A lysine on a β-strand, with a helix packed alongside, sits at the centre of this site on the small ubiquitin-related modifier 3-like protein from Rhopalosiphum. The binder is a 118-residue nanobody, numbered sequentially along its chain. Every structure and binding outcome here comes from computation, not experiment.

Target sequence: MENILNWRHILRSLRNKKVPSEQITLKVLGQDNRVMQFKIGKITQLSKMMSAYCENTGIAYNSVRFRFDGQPVNTIDTPASLKLKEGDIIEVFQQQTGG

Starting nanobody: QVQLVESGGGLVQAGGSLRLSCAASRSTYSVEDVGWYRQAPGKQRELVADIGPNGITMYADSVKGRFTIARDNAKNTAYLQMNSLKPEDTAVYYCNADIDVDVILQLWGQGTQVTVSS

Modelled complex:
Amino acid sequence: MENILNWRHILRSLRNKKVPSEQITLKVLGQDNRVMQFKIGKITQLSKMMSAYCENTGIAYNSVRFRFDGQPVNTIDTPASLKLKEGDIIEVFQQQTGG
Amino acid sequence: QVQLVESGGGLVQAGGSLRLSCAASRSTYSVEDVGWYRQAPGKQRELVADIGPNGITMYADSVKGRFTIARDNAKNTAYLQMNSLKPEDTAVYYCNADIDVDVILQLWGQGTQVTVSS
């Protein structure tokens, strides 16, 4: 299962004449155990992925926070800055609000 | 919210044909790569066919010459024409697509059952 998803990424990149090392696949895991997958450039800000996740799930961006390996993902972080690898998981948590 | 909706599955006798469709629910997003995967009971999900935005295709060896993947970009829809079906083609068929939403969102459909009787 994991190898077929990685193989697909490589083959689609080669077919489309893209450099495979410029993008990676990340998994975003919600508290409902749903997983959404994104391809993102290694120097693209992760805030783009986090905003796309919220828009596609109907969740308000300011109602959640994202973490990798227990650490907050900041708006300026990139896959490169966090040294993310193919298939890494970003977890989504409800932000505690007084609101 | 963008979703992939598969249709066209069903029961067919060996030697018959089916045409699967995979439609994206929001036409305002660009659909990049789209493909079909299948999973039979007790087996791992496997690639069947994949097509890129420029129309270049890939097929599993087991379906070459029998299945054809195509896309209609105006309708944000991909098709899998399945001819000369065999009992071994029995599986749940899943659509998978890369959707450009400022990043690439990878989506799976919920699956459509194809059953080929002998």

In the starting model, the binder's CDR3 runs along the target strand, with I104 and Q106 pairing backbone to backbone with target K39 and Q37. Binder V103 and L105 lie against a hydrophobic patch that includes target M36, F38, I40 and M49. Binder D33, D50 and D98 face a basic surface formed by target R12, R15 and K39.

According to the prediction, D98N in CDR3 makes the binder worse at holding the target. The aspartate forms salt bridges with target R12 and K39, whereas the asparagine only grazes K39. Since the two side chains are similar in size, the missing charge is the likely cause. The starting nanobody remains the best design so far.

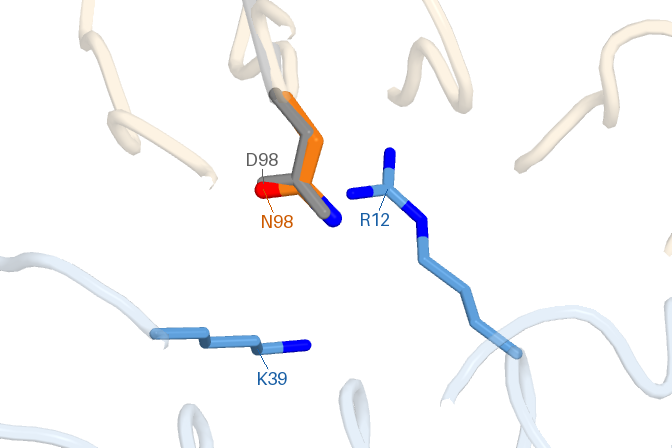
D98N near target R12 and K39, with the old side chain in gray, the new one in orange and target residues in blue. Each close-up shows one of several predicted models, with close polar atoms joined by dashes; some don't hold up in repeat predictions, and the text doesn't count them.

Following D33L in CDR1 and D98E, the binder is expected to bind less tightly. L33 trades a salt bridge with target R15 and a hydrogen bond to N16 for packing against R8, L11 and R12. The longer E98 keeps both of its salt bridges and reaches target R8 as well. The pose shifts, however, and binder D50 exchanges R12 for R8. The pair is dropped.

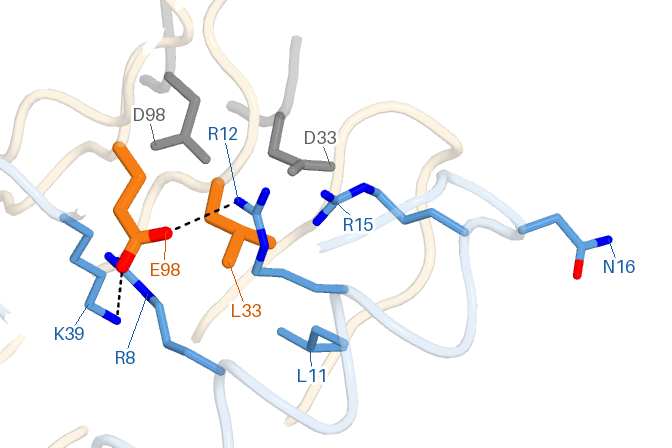
D33L and D98E with target R8, L11, R12, R15, N16 and K39.

As a result of P53R in CDR2 and V101F in CDR3, predicted affinity is lost. P53 only brushes target N16, and R53 finds no lasting partner. F101 lies against target A52, E55 and N56, a helix the valine hardly reaches, while binder D50 loses its backbone hydrogen bond to R15. The added packing does not deliver a net gain here, and neither mutation is kept.

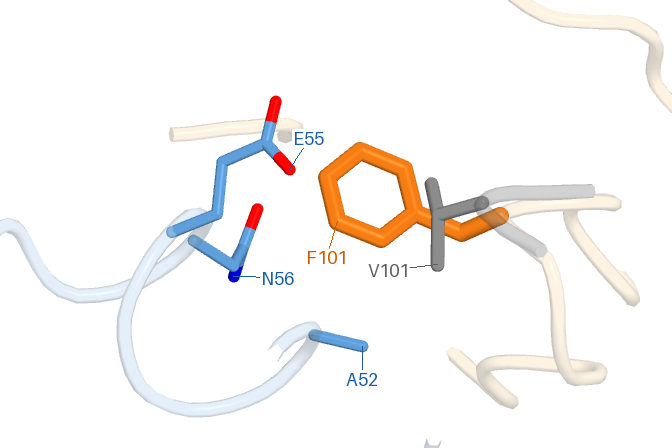
V101F beside target A52, E55 and N56.

From what the model says, D33L alone likely has little effect on binding. The leucine still rests on target R12 but gives up the polar links to R15 and N16, which therefore seem dispensable in this pose. This suggests that the earlier D33L and D98E loss involves the glutamate or the pairing. The starting design stands.

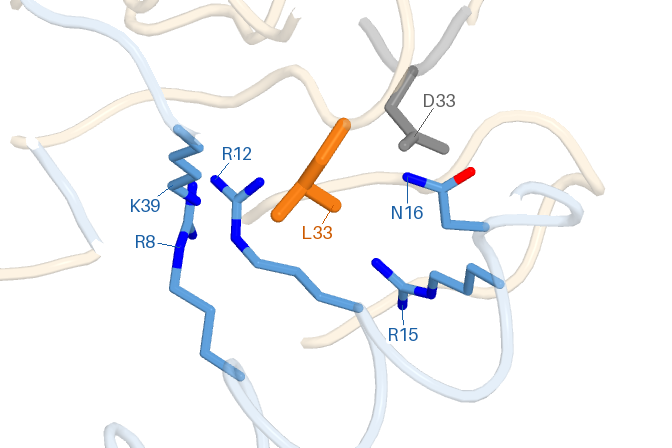
D33L with target R8, R12, R15, N16 and K39.

Compared with the best design so far, the L107A variant is predicted to bind far more weakly. L107, at the end of CDR3, has no lasting contact with the target, yet with alanine the model cannot place the binder reliably. Contacts do not explain this result. The leucine may support the shape of the loop, and it is retained.

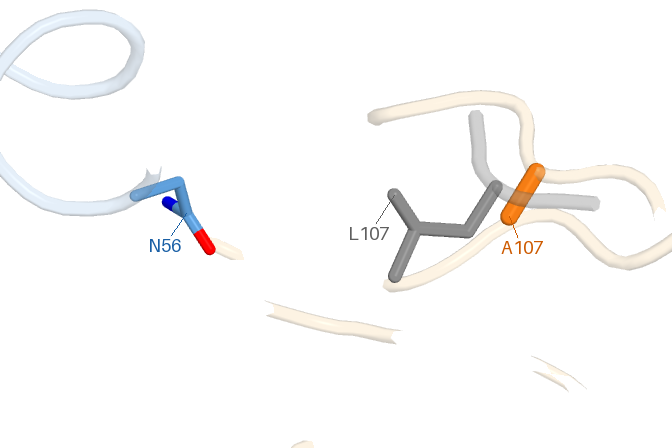
L107A, with target N56 shown.

According to the prediction, P53R alone leaves the binder no better or worse at holding the target. The arginine again has no stable partner. Elsewhere, binder Q106 gains a hydrogen bond to target Q37, while D50 and M58 each lose a contact with R15. These changes may offset each other, and the mutation is not adopted.

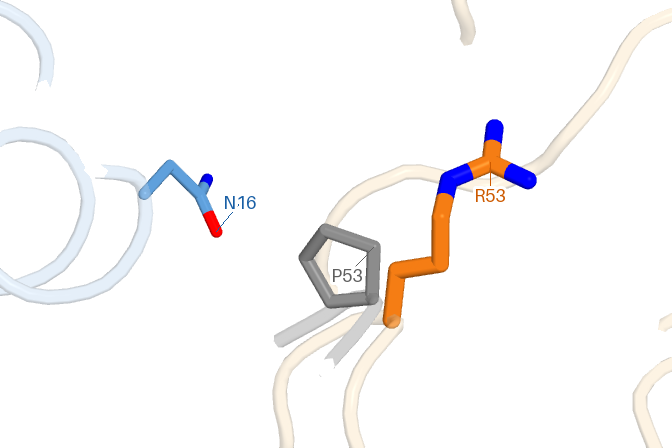
P53R, with target N16 shown.

Following I51P and N54S in CDR2 and L105V in CDR3, the binder is expected to bind far less tightly. No dependable pose emerges. I51 and N54 lie at the fringe of the interface, but L105 covers target M36, F38 and N56. A shorter valine could underfill that patch, and proline could distort the strand leading into CDR2. The effects cannot be separated, and all are discarded.

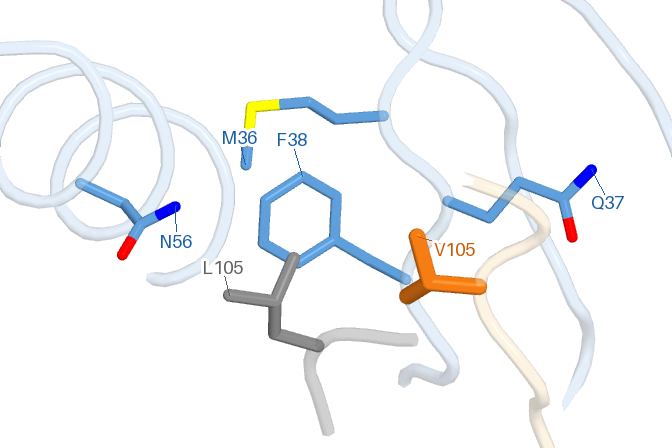
L105V, with the variant laid onto the earlier pose, near target M36, Q37, F38 and N56.

As a result of Y29S in CDR1 with N96D and L107Y in CDR3, much of the predicted affinity is lost. The binder's placement becomes uncertain. Y29 hydrogen-bonds to target E55 and N96 to R8 and R12, so both mutations disturb working contacts, even though an aspartate looks well matched to arginines. Position 107 also changes again, and no single cause can be assigned. The starting design stays.

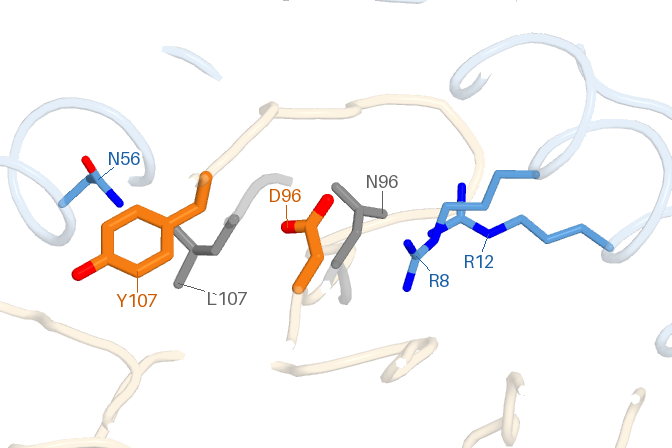
N96D and L107Y with target R8, R12 and N56.

From what the model says, M58N in CDR2 with Q106V in CDR3 likely enhances binding. N58 gives up the methionine's packing on target L11 and R15. V106 keeps the backbone pairing with Q37 and the packing on Q37 and K39, and its β-branched side chain may favor the extended shape that pairing needs. The pose shifts and binder D33 loses its contacts, so the gain has no clear single source. This candidate becomes the best design so far.

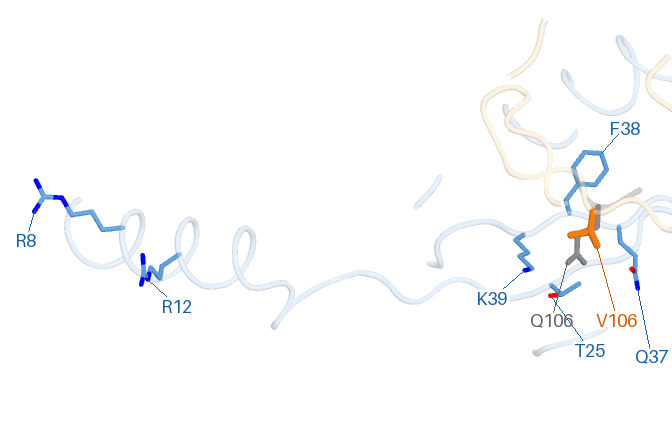
Q106V with target R8, R12, T25, Q37, F38 and K39.

Against this new baseline, the variant with V103A and L105F in CDR3 is predicted to bind far more weakly. The model no longer settles on a pose. V103 sits among target F38, I40, K48 and M49, and L105 against M36 and F38. Alanine may leave a gap while phenylalanine crowds its neighbors, although neither is tested alone. Both original residues are kept.

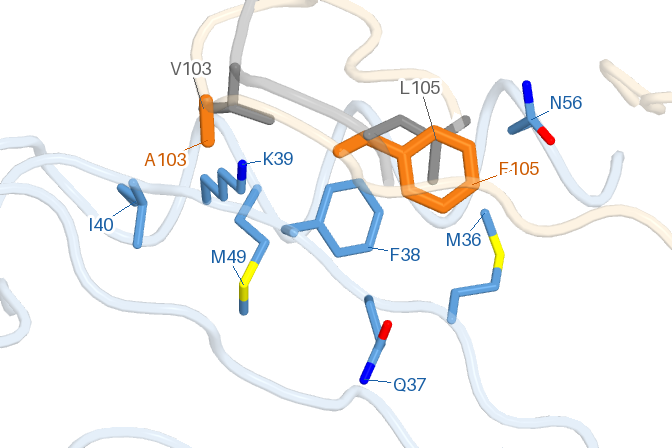
V103A and L105F, with the variant laid onto the earlier pose, near target M36, Q37, F38, K39, I40, M49 and N56.

According to the prediction, D98E alone makes the binder about equally good at holding the target. In this background either acid packs against target K39 and forms a salt bridge with it, although the pose shifts. Charge appears to matter more than length here. The best design so far is unchanged.

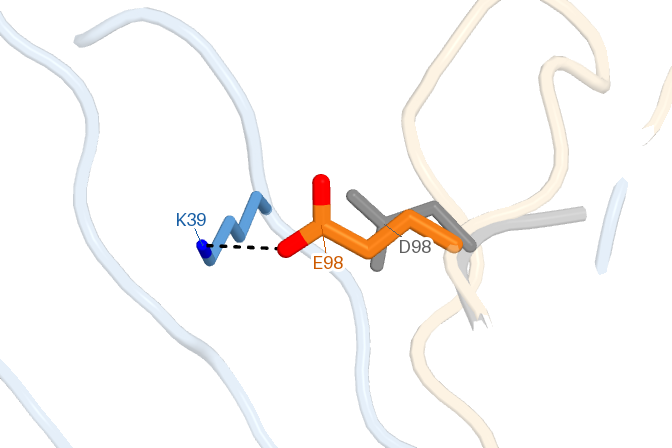
D98E at target K39, with the old binder laid onto the new pose.

Following Y29H, D98E and V101F together, the binder is expected to bind far more tightly. H29 makes a hydrogen bond to target E55, which the tyrosine by now scarcely reaches. F101 spreads over target A52, E55 and N56, E98 maintains the K39 salt bridge, and binder D102 adds packing on K48 as the pose shifts. Because D98E alone is neutral, the improved fit to the helix is a plausible explanation. V101F also belongs to an earlier losing pair, so its value may depend on context. All three mutations are carried forward.

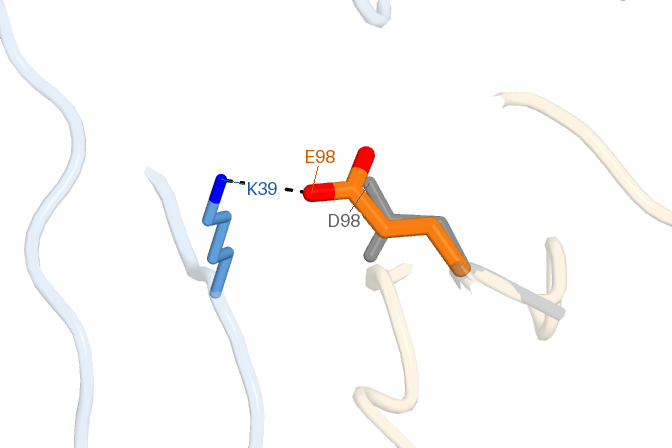
D98E beside target K39, with the old binder laid onto the new pose.

As a result of G52S and N54G in CDR2 with D102G in CDR3, predicted affinity is neither gained nor lost. S52 only skims target R15, and position 54 stays out of steady contact. G102 forfeits the packing and salt bridge with target K48, suggesting that this link is expendable or is compensated here. The candidate is not adopted.

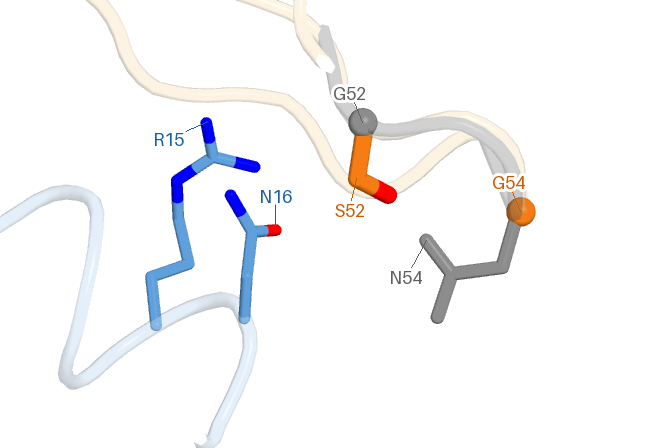
N54G and G52S near target R15 and N16, with the old binder laid onto the new pose.

From what the model says, the CDR3 set D100E, F101D and D102E likely diminishes binding greatly. Position 100 remains away from the target, and E102 preserves the contacts with K48. D101, however, replaces the ring lying on the helix with a negative charge close to target E55, and binder V2 loses its backbone hydrogen bond to N56. Lost packing and repulsion are the probable causes, and the set is rejected.

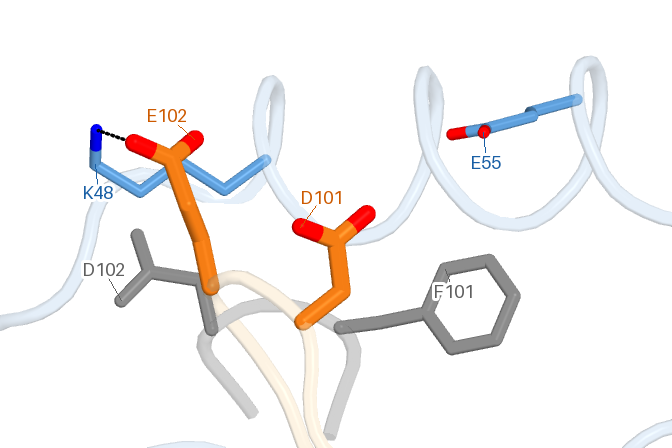
F101D and D102E near target K48 and E55, with the old binder laid onto the new pose.

Relative to the best design so far, the P53R variant is predicted to bind more tightly. Neither proline nor arginine holds on to the target, but binder D33 gains a salt bridge with target K17, D50 a backbone hydrogen bond to R15, and N54 a hydrogen bond to the backbone of L14. The effect appears indirect, perhaps a relaxation of CDR2 that helps only in this background, since the same mutation is neutral in the starting design. R53 is carried forward.

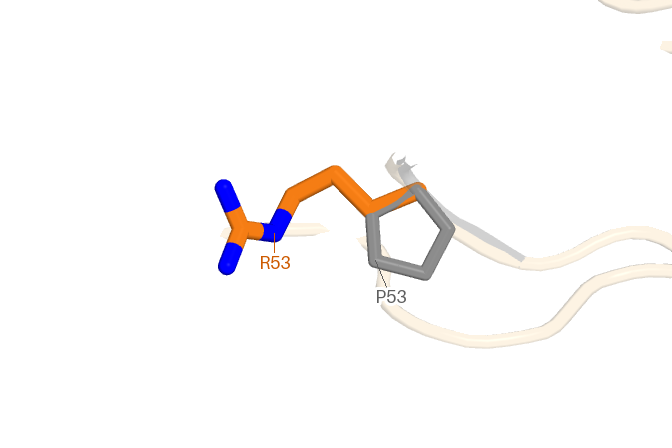
P53R, with the old binder laid onto the new pose and no target residue close enough to draw.

According to the prediction, D50N in CDR2 makes the binder worse at holding the target. The aspartate engages target R15 through a salt bridge and a backbone hydrogen bond, and the asparagine keeps neither. Binder D33 also loses R15 and K17, and N54 loses L14, which suggests that this charge anchors the surrounding network. D50 is retained.

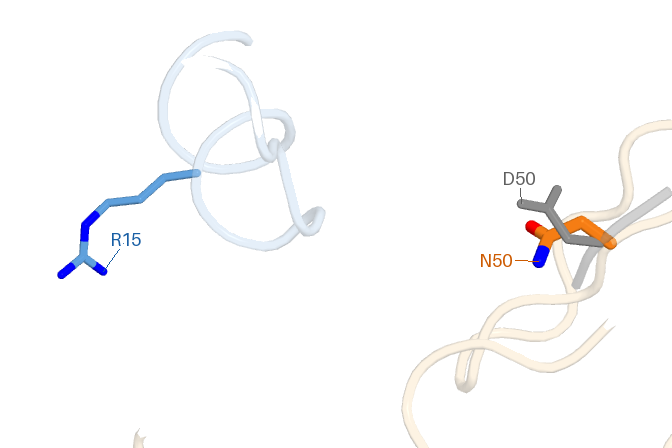
D50N beside target R15.

Following I51V in CDR2, the binder is expected to bind about as tightly as before. Both side chains make only glancing contact with target R15, and both are hydrophobic and β-branched, which probably explains the tolerance. The isoleucine stays.

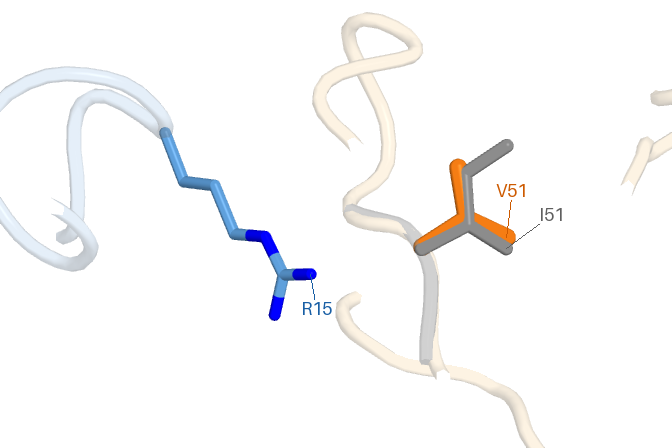
I51V beside target R15.

As a result of H29R and D102T, predicted affinity is lost. R29 forms a salt bridge with target E55 but lacks the histidine's packing against it. T102 still touches target K48, without the salt bridge. More distant contacts with target K17 and L14 also disappear. A new charge pair is thus no guarantee of improvement, and both mutations are dropped.

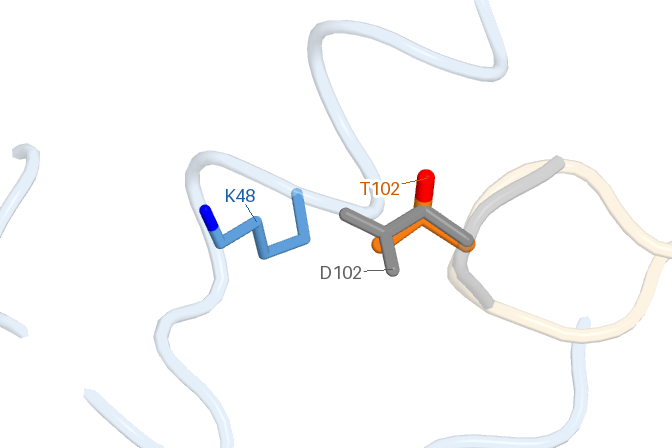
D102T beside target K48.

The best design overall carries Y29H, P53R, M58N, D98E, V101F and Q106V. It has a confidently modelled interface and is predicted to bind far better than the starting nanobody.

Final sequence: QVQLVESGGGLVQAGGSLRLSCAASRSTHSVEDVGWYRQAPGKQRELVADIGRNGITNYADSVKGRFTIARDNAKNTAYLQMNSLKPEDTAVYYCNAEIDFDVILVLWGQGTQVTVSS

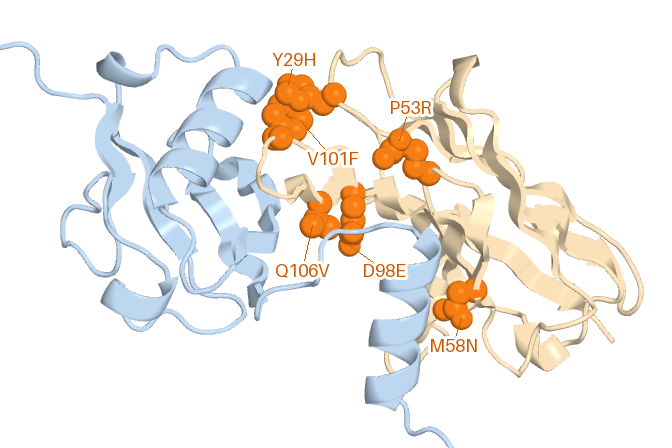
The final complex, with the target in pale blue, the binder in pale orange and the side chains that differ from the start as orange spheres.

The predictions favor a binder whose CDR3 pairs with the target strand at Q37 and K39 through positions 104 and 106, with medium-sized aliphatic side chains at 103 and 105 covering the patch around target F38. They favor acids at binder 50 and 98, facing target R15 and K39, while the acid at 102 seems less critical. Along the target helix bearing A52, E55 and N56, the preferred combination includes histidine at 29 and phenylalanine at 101. The models argue against neutralizing positions 50 or 98, placing an acid near target E55, or resizing 103 and 105 together. They also favor keeping leucine at 107 and, in the final background, arginine at 53, although neither makes steady contact with the target.